# Shaping a nanobody interface against a Rathayibacter DUF559 protein

The starting design is a nanobody that lays all three of its CDR loops on a largely hydrophobic face of a DUF559 domain-containing protein from Rathayibacter. All structures and outcomes described here are model predictions; none comes from an experiment.

Target sequence: MRVALVLAGVSGIEANVEIFHAGAFLGRVDLCIPSVRVIVEYHGDYHRVERDRWRRDRARIGRLRAAGYVVIELTGDDLADLPSVVAQVHAAIRR

Starting nanobody: QVQLQESGGGLVQAGGSLRVSCAASGRISFIILMAWFRQAPGKEREFLAAMILFRRAHYGDSVRGRFTISRDYAKNSVDLQLDGLRPEDTAVYYCAALVIELEDDEPDVELYWGQGTQVTVSS

Structure prediction before any mutation:
């Protein structure tokens, strides 16, 4: 079943959702597009210098990627350089 | 596959307001965010604001407090309200979108740009 979404409020996007794989909880994410196994995380309000939060985020992201999800991470700084975000995602997907 | 069309630009007096809109059309895709940039003659393109994950707004430092990004559900568009306009805000205003698309049954991300809308602020 293919799911398509253009903007907020269209079906097929799930926000603030818990992700499970083989019955195991992998984490809670900002947005998931299940039909294409894509997760989008926005870190706009996080300070990366908080070590405990950063470590929990890395472990969570690692579990999601190991389960086969493409995880796109966005920060406020990334928004000023969208071509760089595209390049990073392309490199991650096409390995 | 996605086409972005800006509208709402024009000429306005200093201190005035304008609302620019960006409508997305074309084949249905997953839009992760829509953002506004601007570019004045001889300057680099500057980030203004983004609507992320259809609900979160993020603003560039230079326009915080003066510009407001919002979604118009009726028109399926993302709008930027430009208040307190100054002559230095004169620029072409561009809409951009990051879109998730399937390529050979694999997800990929693409960046689309509109053609821009001119905003001119007279003193």
């Amino acid at each position: 079943m293919r799911v398509a979404l253009v903007l907020a409020g269209v079906s097929g996007i799930e926000a603030n959702v818990e992700i499970f794989h083989a019955g195991a909880f992998l984490g809670r994410v900002d947005l998931c597009i299940p039909s294409v196994r894509v997760i989008v995380e926005y870190h706009g309000d996080y300070h990366r210098v908080e070590r405990d939060r950063w470590r929990r985020d890395r472990a969570r992201i690692g579990r999601l990627r190991a389960a086969g999800y493409v995880v796109i991470e966005l920060t406020g700084d990334d928004l000023a350089d969208l071509p760089s975000v595209v390049a990073q995602v392309h490199a991650a997907i096409r390995r | 596959q996605v086409q972005l069309q800006e509208s709402g630009g024009g000429l306005v007096q200093a201190g005035g307001s304008l609302r620019v809109s960006c409508a997305a059309s074309g084949r249905i895709s997953f839009i992760i965010l829509m953002a506004w940039f601007r570019q004045a003659p001889g300057k680099e393109r500057e980030f203004l604001a983004a609507m992320i994950l259809f609900r979160r707004a993020h603003y560039g430092d230079s326009v915080r407090g003066r510009f407001t990004i919002s979604r118009d559900y009726a028109k399926n568009s993302v709008d930027l309200q430009l208040d307190g306009l100054r002559p230095e805000d004169t620029a072409v205003y561009y809409c951009a979108a990051l879109v998730i698309e399937l390529e050979d049954d694999e997800p990929d991300v693409e960046l689309y740009w509109g053609q821009g809308t001119q905003v001119t602020v007279s003193s």

Residues are numbered sequentially along each chain, without an antibody numbering scheme. CDR1 rests near target Leu7 and Ile13, CDR2 covers target Leu31 and Tyr42, and CDR3 runs along the helix bearing target Leu82, Val86 and His90. Every swap is in the nanobody, and each mutant is compared with the reference, the best design up to that point.

## CDR2 and CDR3 along the target's strands and helices

The first mutant combines Ala96Trp and Ile100Val in CDR3. Ala96 grazes target Leu82, while Ile100 packs against target Val38. Predicted binding is greatly reduced, and the model cannot place the nanobody with confidence. Tryptophan may be too bulky for the base of the loop, though no contacts are available to test that idea.

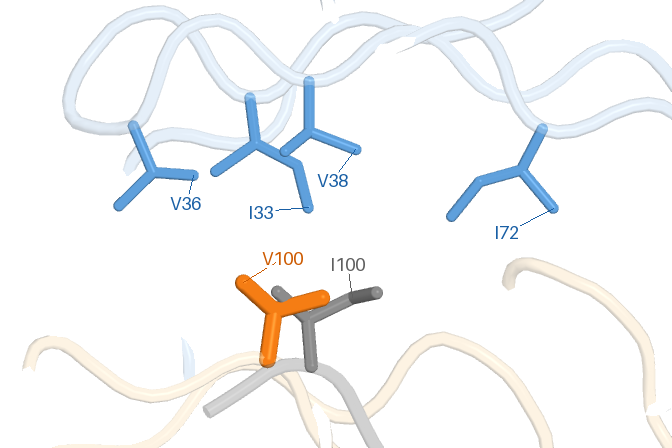
Ile100Val beside target Ile33, Val36, Val38 and Ile72, with the old side chain gray, the new one orange and target residues blue. Here and below, any dashes link polar atoms that lie close in one sampled model; the discussion ignores those that don't recur across predictions.

Next come His58Asn and Glu110Tyr. His58 hydrogen-bonds to target Tyr42 and lies against Gly76 and Leu79; Glu110 has no steady partner. Predicted binding is improved, and this mutant becomes the reference. In a shifted pose, Asn58 keeps the hydrogen bond and packs on target Tyr42 and Leu79, while nanobody Arg56 gains a bond to the Tyr42 backbone. The compact amide may let CDR2 settle better, although Tyr110 could contribute without a steady contact.

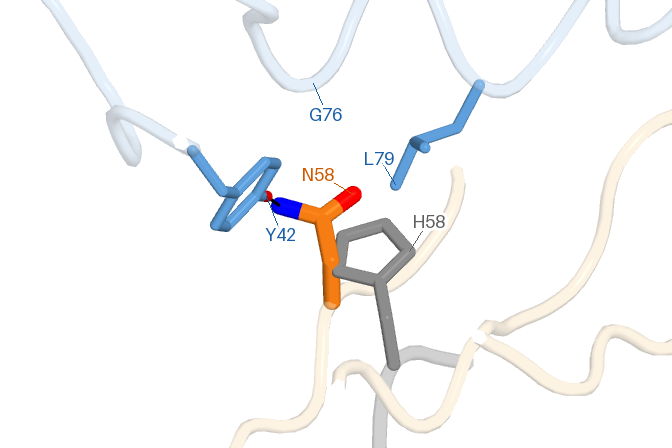
His58Asn with target Tyr42, Gly76 and Leu79.

Arg55Thr and Asp108Met replace two charged residues. Arg55 touches target Asn16 and forms a salt bridge with Asp30; Asp108 bonds to target His90 and pairs with Arg94. The modelled interaction gets weaker. Thr55 loses contact, Met108 merely rests on its predecessor's partners, and the pose moves. Losing both salt bridges along with the Arg56 backbone bond is a plausible cause.

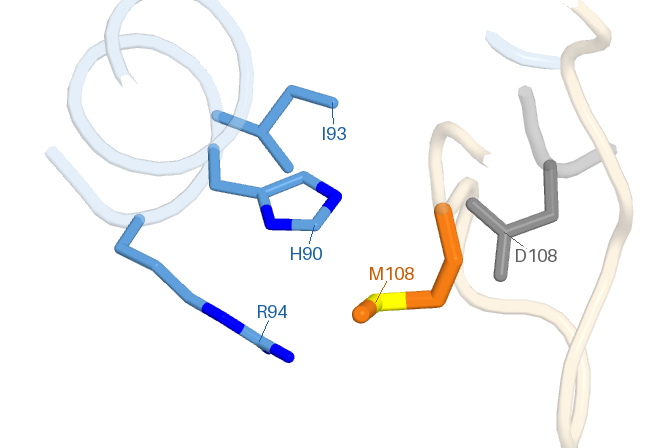
Asp108Met with target His90, Ile93 and Arg94.

In the reference, Ile100 lies on target Ile13 and Ile33, and Val109 on target Val89 and His90. With Ile100Asn and Val109Met, the nanobody is expected to be a much weaker binder. Met109 keeps target Val89 and makes a backbone bond to His90, but Asn100 loses target Ile33, and nanobody Leu102 and Pro107 also shed contacts. A polar amide probably suits this hydrophobic patch poorly.

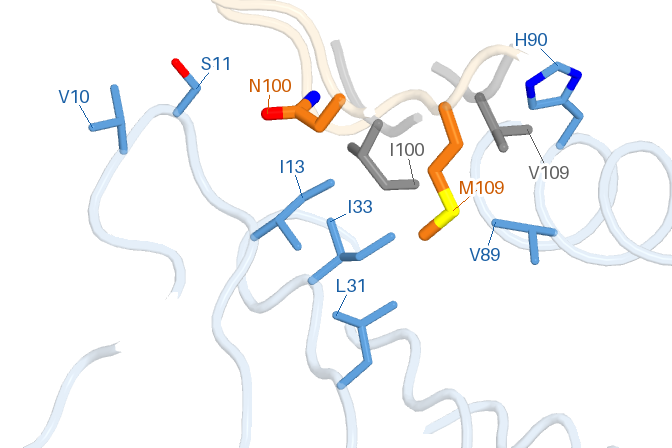
Val109Met and Ile100Asn with target Ile13, Ile33, Val89 and His90.

## The hydrophobic patches under the loops

Phe30Gly and Leu111Val shorten two side chains. Phe30 spans target Ala8, Ile13, Ala15 and Leu31, and Leu111 covers target Leu82, Pro83 and Val86. Predicted binding is sharply reduced. Gly30 only brushes target Val10, and Val111 retains just Val86, so two separate patches appear to lose their cover.

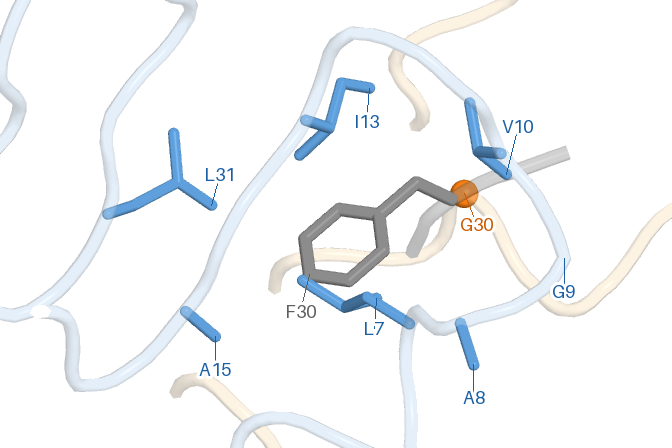
Phe30Gly with target Ala8, Val10, Ile13, Ala15 and Leu31.

Phe54Leu changes a residue lying on target Leu7, and Val109Leu one lying on target Val89 and His90. Predicted binding is essentially unchanged, so the reference stays. Leu54 meets target Leu5, and Leu109 meets Val86 and Val89. Hydrophobic contacts gained and lost as the pose shifts seem to cancel.

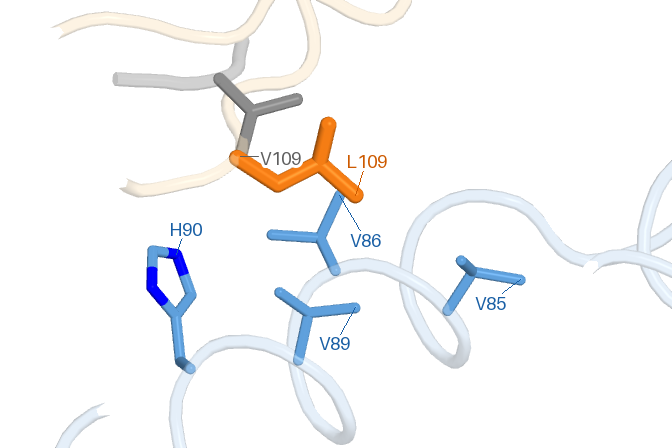
Val109Leu with target Val85, Val86, Val89 and His90.

The following mutant carries Leu53Ser and Leu98Ile, at positions touching target Asp30 and Val86, respectively. The modelled interaction stays about the same, and neither swap is kept. Ser53 scarcely reaches the target, whereas Ile98 spreads across target Leu82, Val85 and Val86. A gain at one site may offset a loss at the other.

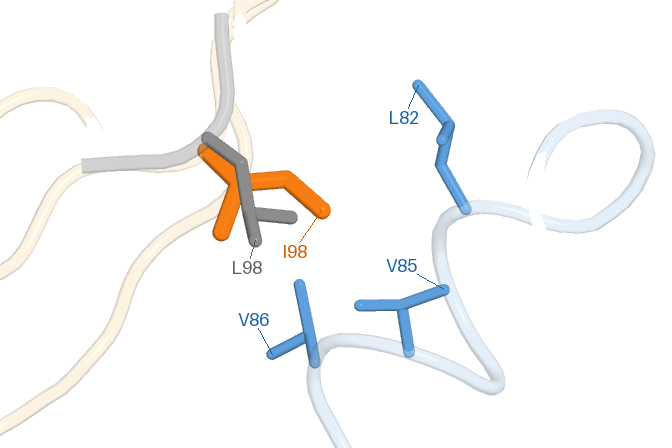
Leu98Ile with target Leu82, Val85 and Val86.

Phe30Gly returns with Asn58Phe, altering both the ring over target Ile13 and Leu31 and the amide bonded to target Tyr42. This mutant is expected to be a weaker binder. Gly30 makes only glancing contacts. Phe58 packs on target Tyr42 and Leu79 but cannot supply the side-chain hydrogen bond, and either loss could be responsible.

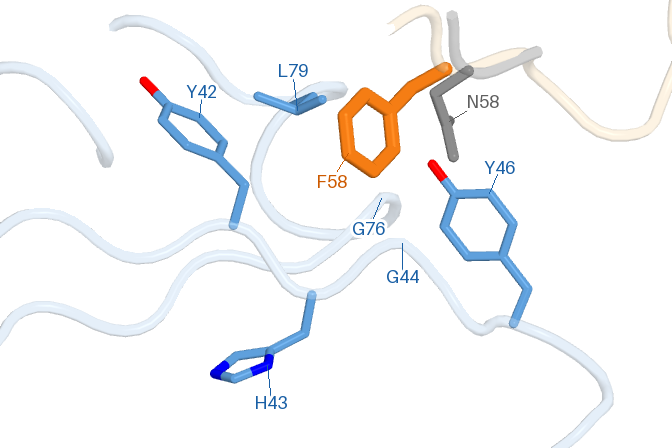
Asn58Phe with target Tyr42, Gly76 and Leu79.

## CDR3 and the helix from Leu82 to Ile93

Pro107Thr and Asp108Pro move a proline one place along. Pro107 sits among target Ile33, Val36 and Ile93, while Asp108 engages target His90 and Arg94. Predicted binding is reduced. The pose shifts, and both new residues make only marginal contact. Proline restricts the backbone, so relocating it probably reshapes the loop as well as uncovering the patch.

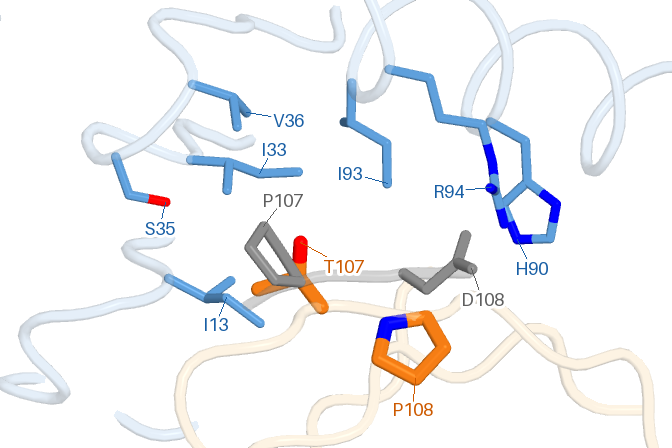
Pro107Thr and Asp108Pro with target Ile33, Val36, His90, Ile93 and Arg94.

Leu98Ile is now paired with Asp108Ser; the old residues touch target Val86 and the His90–Arg94 pair, respectively. The modelled interaction gets stronger, and both swaps enter the reference. Ile98 again reaches target Leu82, Val85 and Val86, while Ser108 has no steady partner. The branched isoleucine may fit the helix better, though neither swap is tested alone. In this combination, the salt bridge is dispensable.

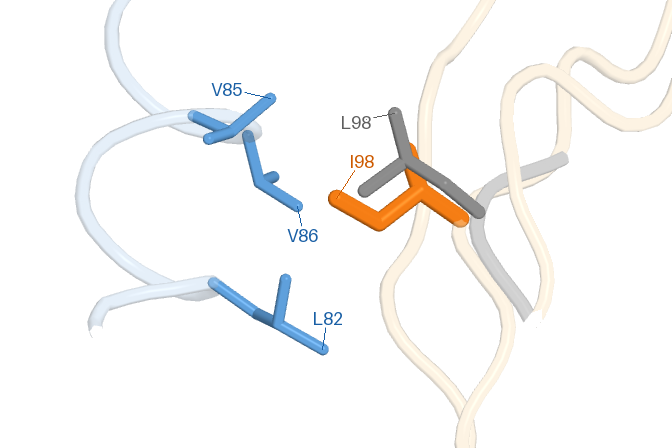
Leu98Ile with target Leu82, Val85 and Val86.

Ile98Gln replaces that same isoleucine on the helix, and Asp105Pro replaces a residue grazing target Ser35. The result is expected to be a far weaker binder, with no reliable pose. Burying a polar group against leucine and valine could explain this, as could a proline distorting CDR3.

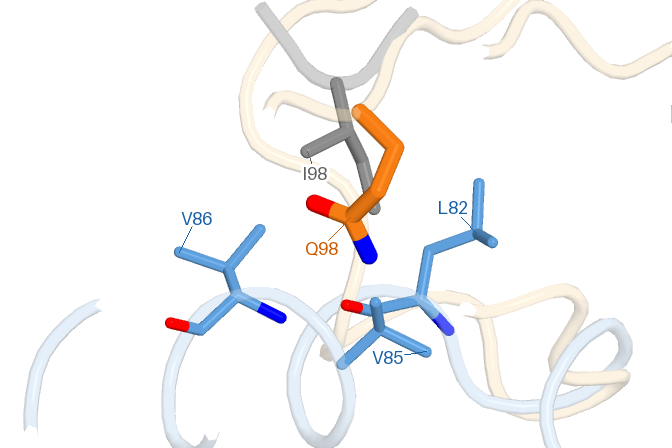
Ile98Gln laid onto the earlier design's pose, with target Leu82, Val85 and Val86.

## CDR1 and the rest of the contact surface

Phe30 now covers target Ile13, Ala15 and Leu31, and Asp105 still skims target Ser35. With Phe30Asn and Asp105Phe, predicted binding is reduced. Asn30 keeps target Ile13 and hydrogen-bonds to Ser11, while Phe105 finds no lasting contact. The new bond apparently does not repay the lost packing.

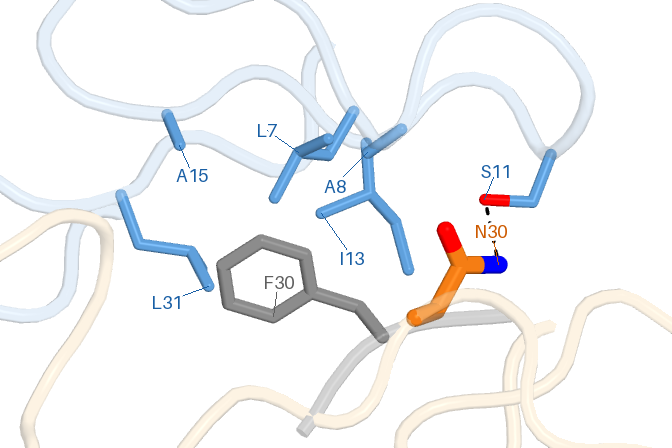
Phe30Asn with target Ser11, Ile13, Ala15 and Leu31.

Asn58Phe and Tyr110Phe change the residue bonded to target Tyr42 and one that lightly touches target Val86. The modelled interaction gets much weaker. Phe110 remains peripheral, Phe58 again offers packing without the hydrogen bond, and the pose shifts. Both Phe58 mutants thus suggest that a small polar residue suits this site better.

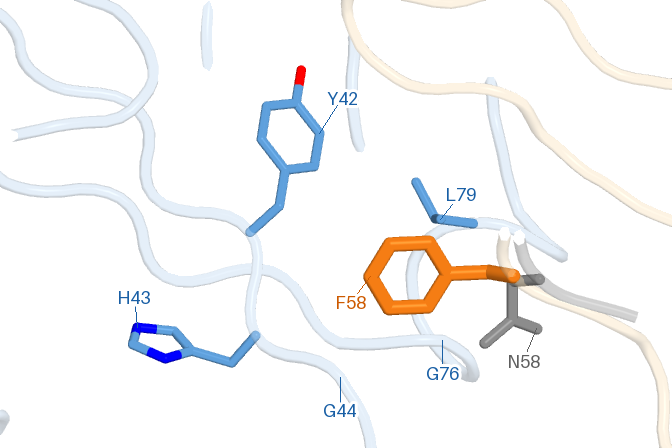
Asn58Phe with target Tyr42, Gly44, Gly76 and Leu79.

Ser29Val and Val109Tyr follow. Ser29 brushes target Ile13, and Val109 packs on target Val89, His90 and Ile93. Predicted binding is greatly reduced. Val29 grazes target Leu7; Tyr109 keeps the valine's partners and adds target Ile72 and a backbone bond to His90. However, the pose moves, and nanobody Ile100 and Leu102 both leave target Ile13. The large ring may gain its contacts by displacing the loop.

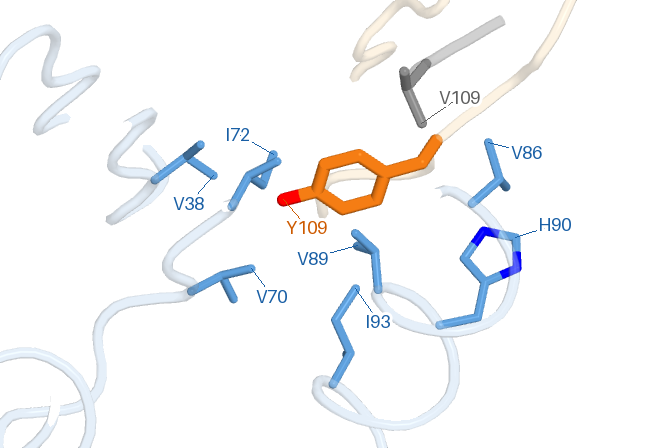
Val109Tyr with target Ile72, Val89, His90 and Ile93.

Phe30Leu and Ile100Met keep both positions hydrophobic. The old residues share target Ile13, with Phe30 also on Ala15 and Leu31, and Ile100 on Ile33. This mutant is expected to be a weaker binder. Leu30 loses target Ala15, and although Met100 adds target Ile93, nanobody Pro107 comes off target Val36. Shape seems to matter as well as hydrophobicity.

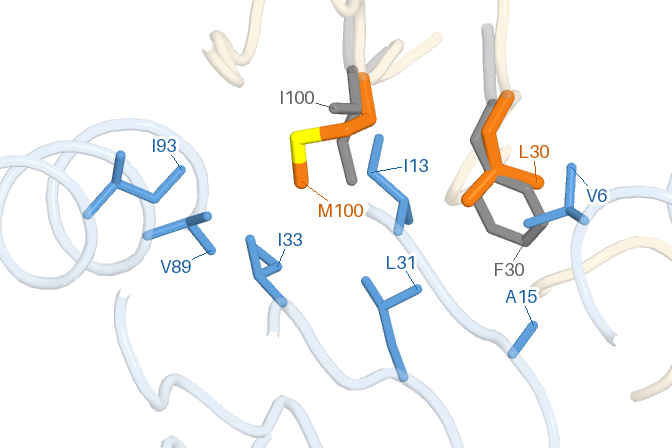
Phe30Leu and Ile100Met with target Ile13, Ala15, Leu31, Ile33 and Ile93.

Ala96Thr and Leu111Phe enlarge two residues beside target Leu82, which Ala96 grazes and Leu111 covers along with Pro83. The modelled interaction becomes far weaker. Thr96 stays marginal and Phe111 adds target Val86, but the pose shifts, costing contacts at nanobody Phe47, Leu102 and Pro107. Extra bulk here may lever other parts of the nanobody away.

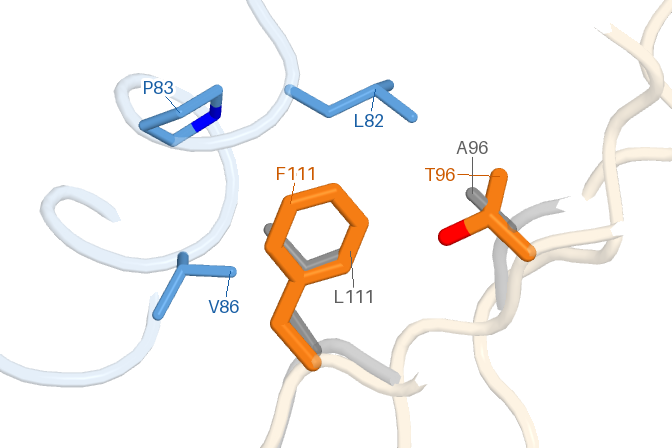
Leu111Phe and Ala96Thr with target Leu82, Pro83 and Val86.

Phe30Val and Leu53Ser alter two residues that meet at target Leu31, with Phe30 also on Ile13 and Ala15, and Leu53 on Asp30. Predicted binding is reduced. Val30 holds only target Ile13, and Ser53 hardly makes contact. Since Ser53 was tolerated in an earlier pairing, the missing ring is the likelier cause.

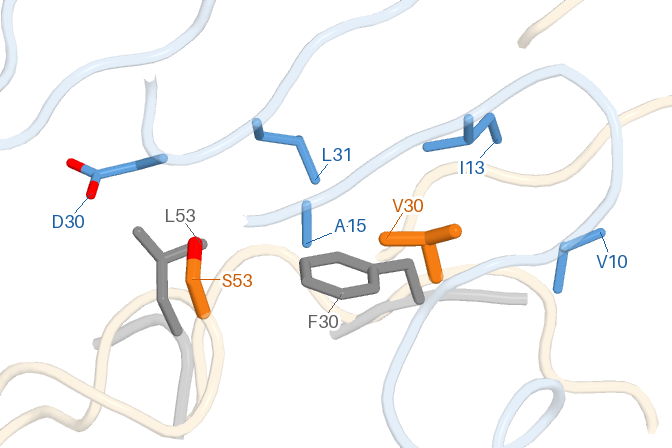
Phe30Val and Leu53Ser with target Ile13, Ala15, Asp30 and Leu31.

Ile32Leu changes a residue that skims target Leu31 and Val89, and Ala57Thr one with no steady contact. Predicted binding is improved, and both swaps are kept. Leu32 lightly touches target Leu31 and Val40, Thr57 has no lasting partner, and nanobody Phe30 gains target Val10. CDR1 may be seated better, but the contacts do not clearly explain the gain.

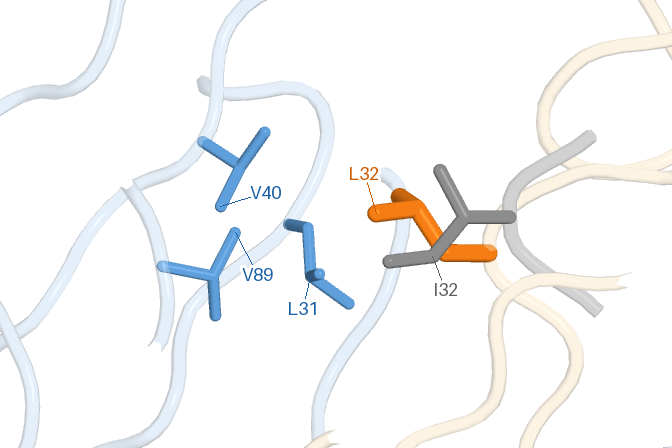
Ile32Leu with target Leu31, Val40 and Val89.

## The assembled interface

This last reference is the best design overall. It carries Ile32Leu, Ala57Thr, His58Asn, Leu98Ile, Asp108Ser and Glu110Tyr, has a confidently modelled interface, and is expected to be a much stronger binder than the start.

Final nanobody: QVQLQESGGGLVQAGGSLRVSCAASGRISFILLMAWFRQAPGKEREFLAAMILFRRTNYGDSVRGRFTISRDYAKNSVDLQLDGLRPEDTAVYYCAAIVIELEDDEPSVYLYWGQGTQVTVSS

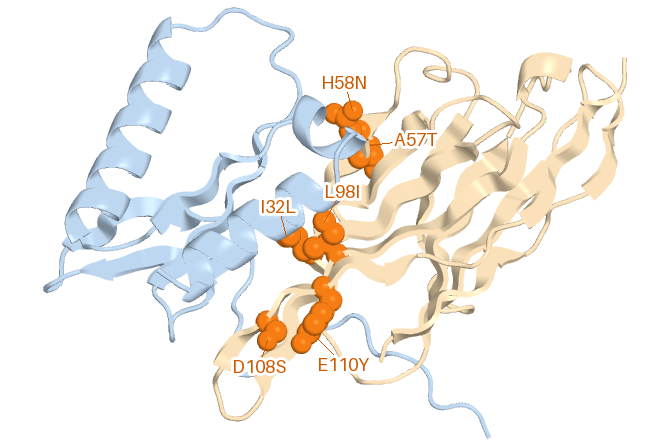
The final complex, with the target pale blue, the nanobody pale orange and side chains that differ from the start as orange spheres.

## What this target wants from a binder

The predictions favor closely fitted hydrophobic side chains, although paired swaps leave each individual preference an inference. Phenylalanine at nanobody position 30 covers target Val10, Ile13, Ala15 and Leu31, and every mutant with a smaller residue there fares worse. Ile100, Leu102 and Pro107 extend that cover from target Ile13 to Ile33, Val36 and Ile93. Along the helix from target Leu82 to His90, the models favor isoleucine at nanobody position 98, valine or leucine at 109 and leucine at 111, supported by framework Phe37 and Trp113.

The favored polar contacts cluster at target Tyr42, where nanobody Asn58 bonds to the residue and Arg56 to its backbone while also pairing with target Asp30. Position 108 needs no charge, and serine serves there.

The predictions argue against polar residues at nanobody positions 30, 98 and 100, phenylalanine at 58, and relocating Pro107. They also disfavor enlarging position 96 or placing aromatic rings at 109 and 111, where added local contacts come with losses elsewhere in the interface.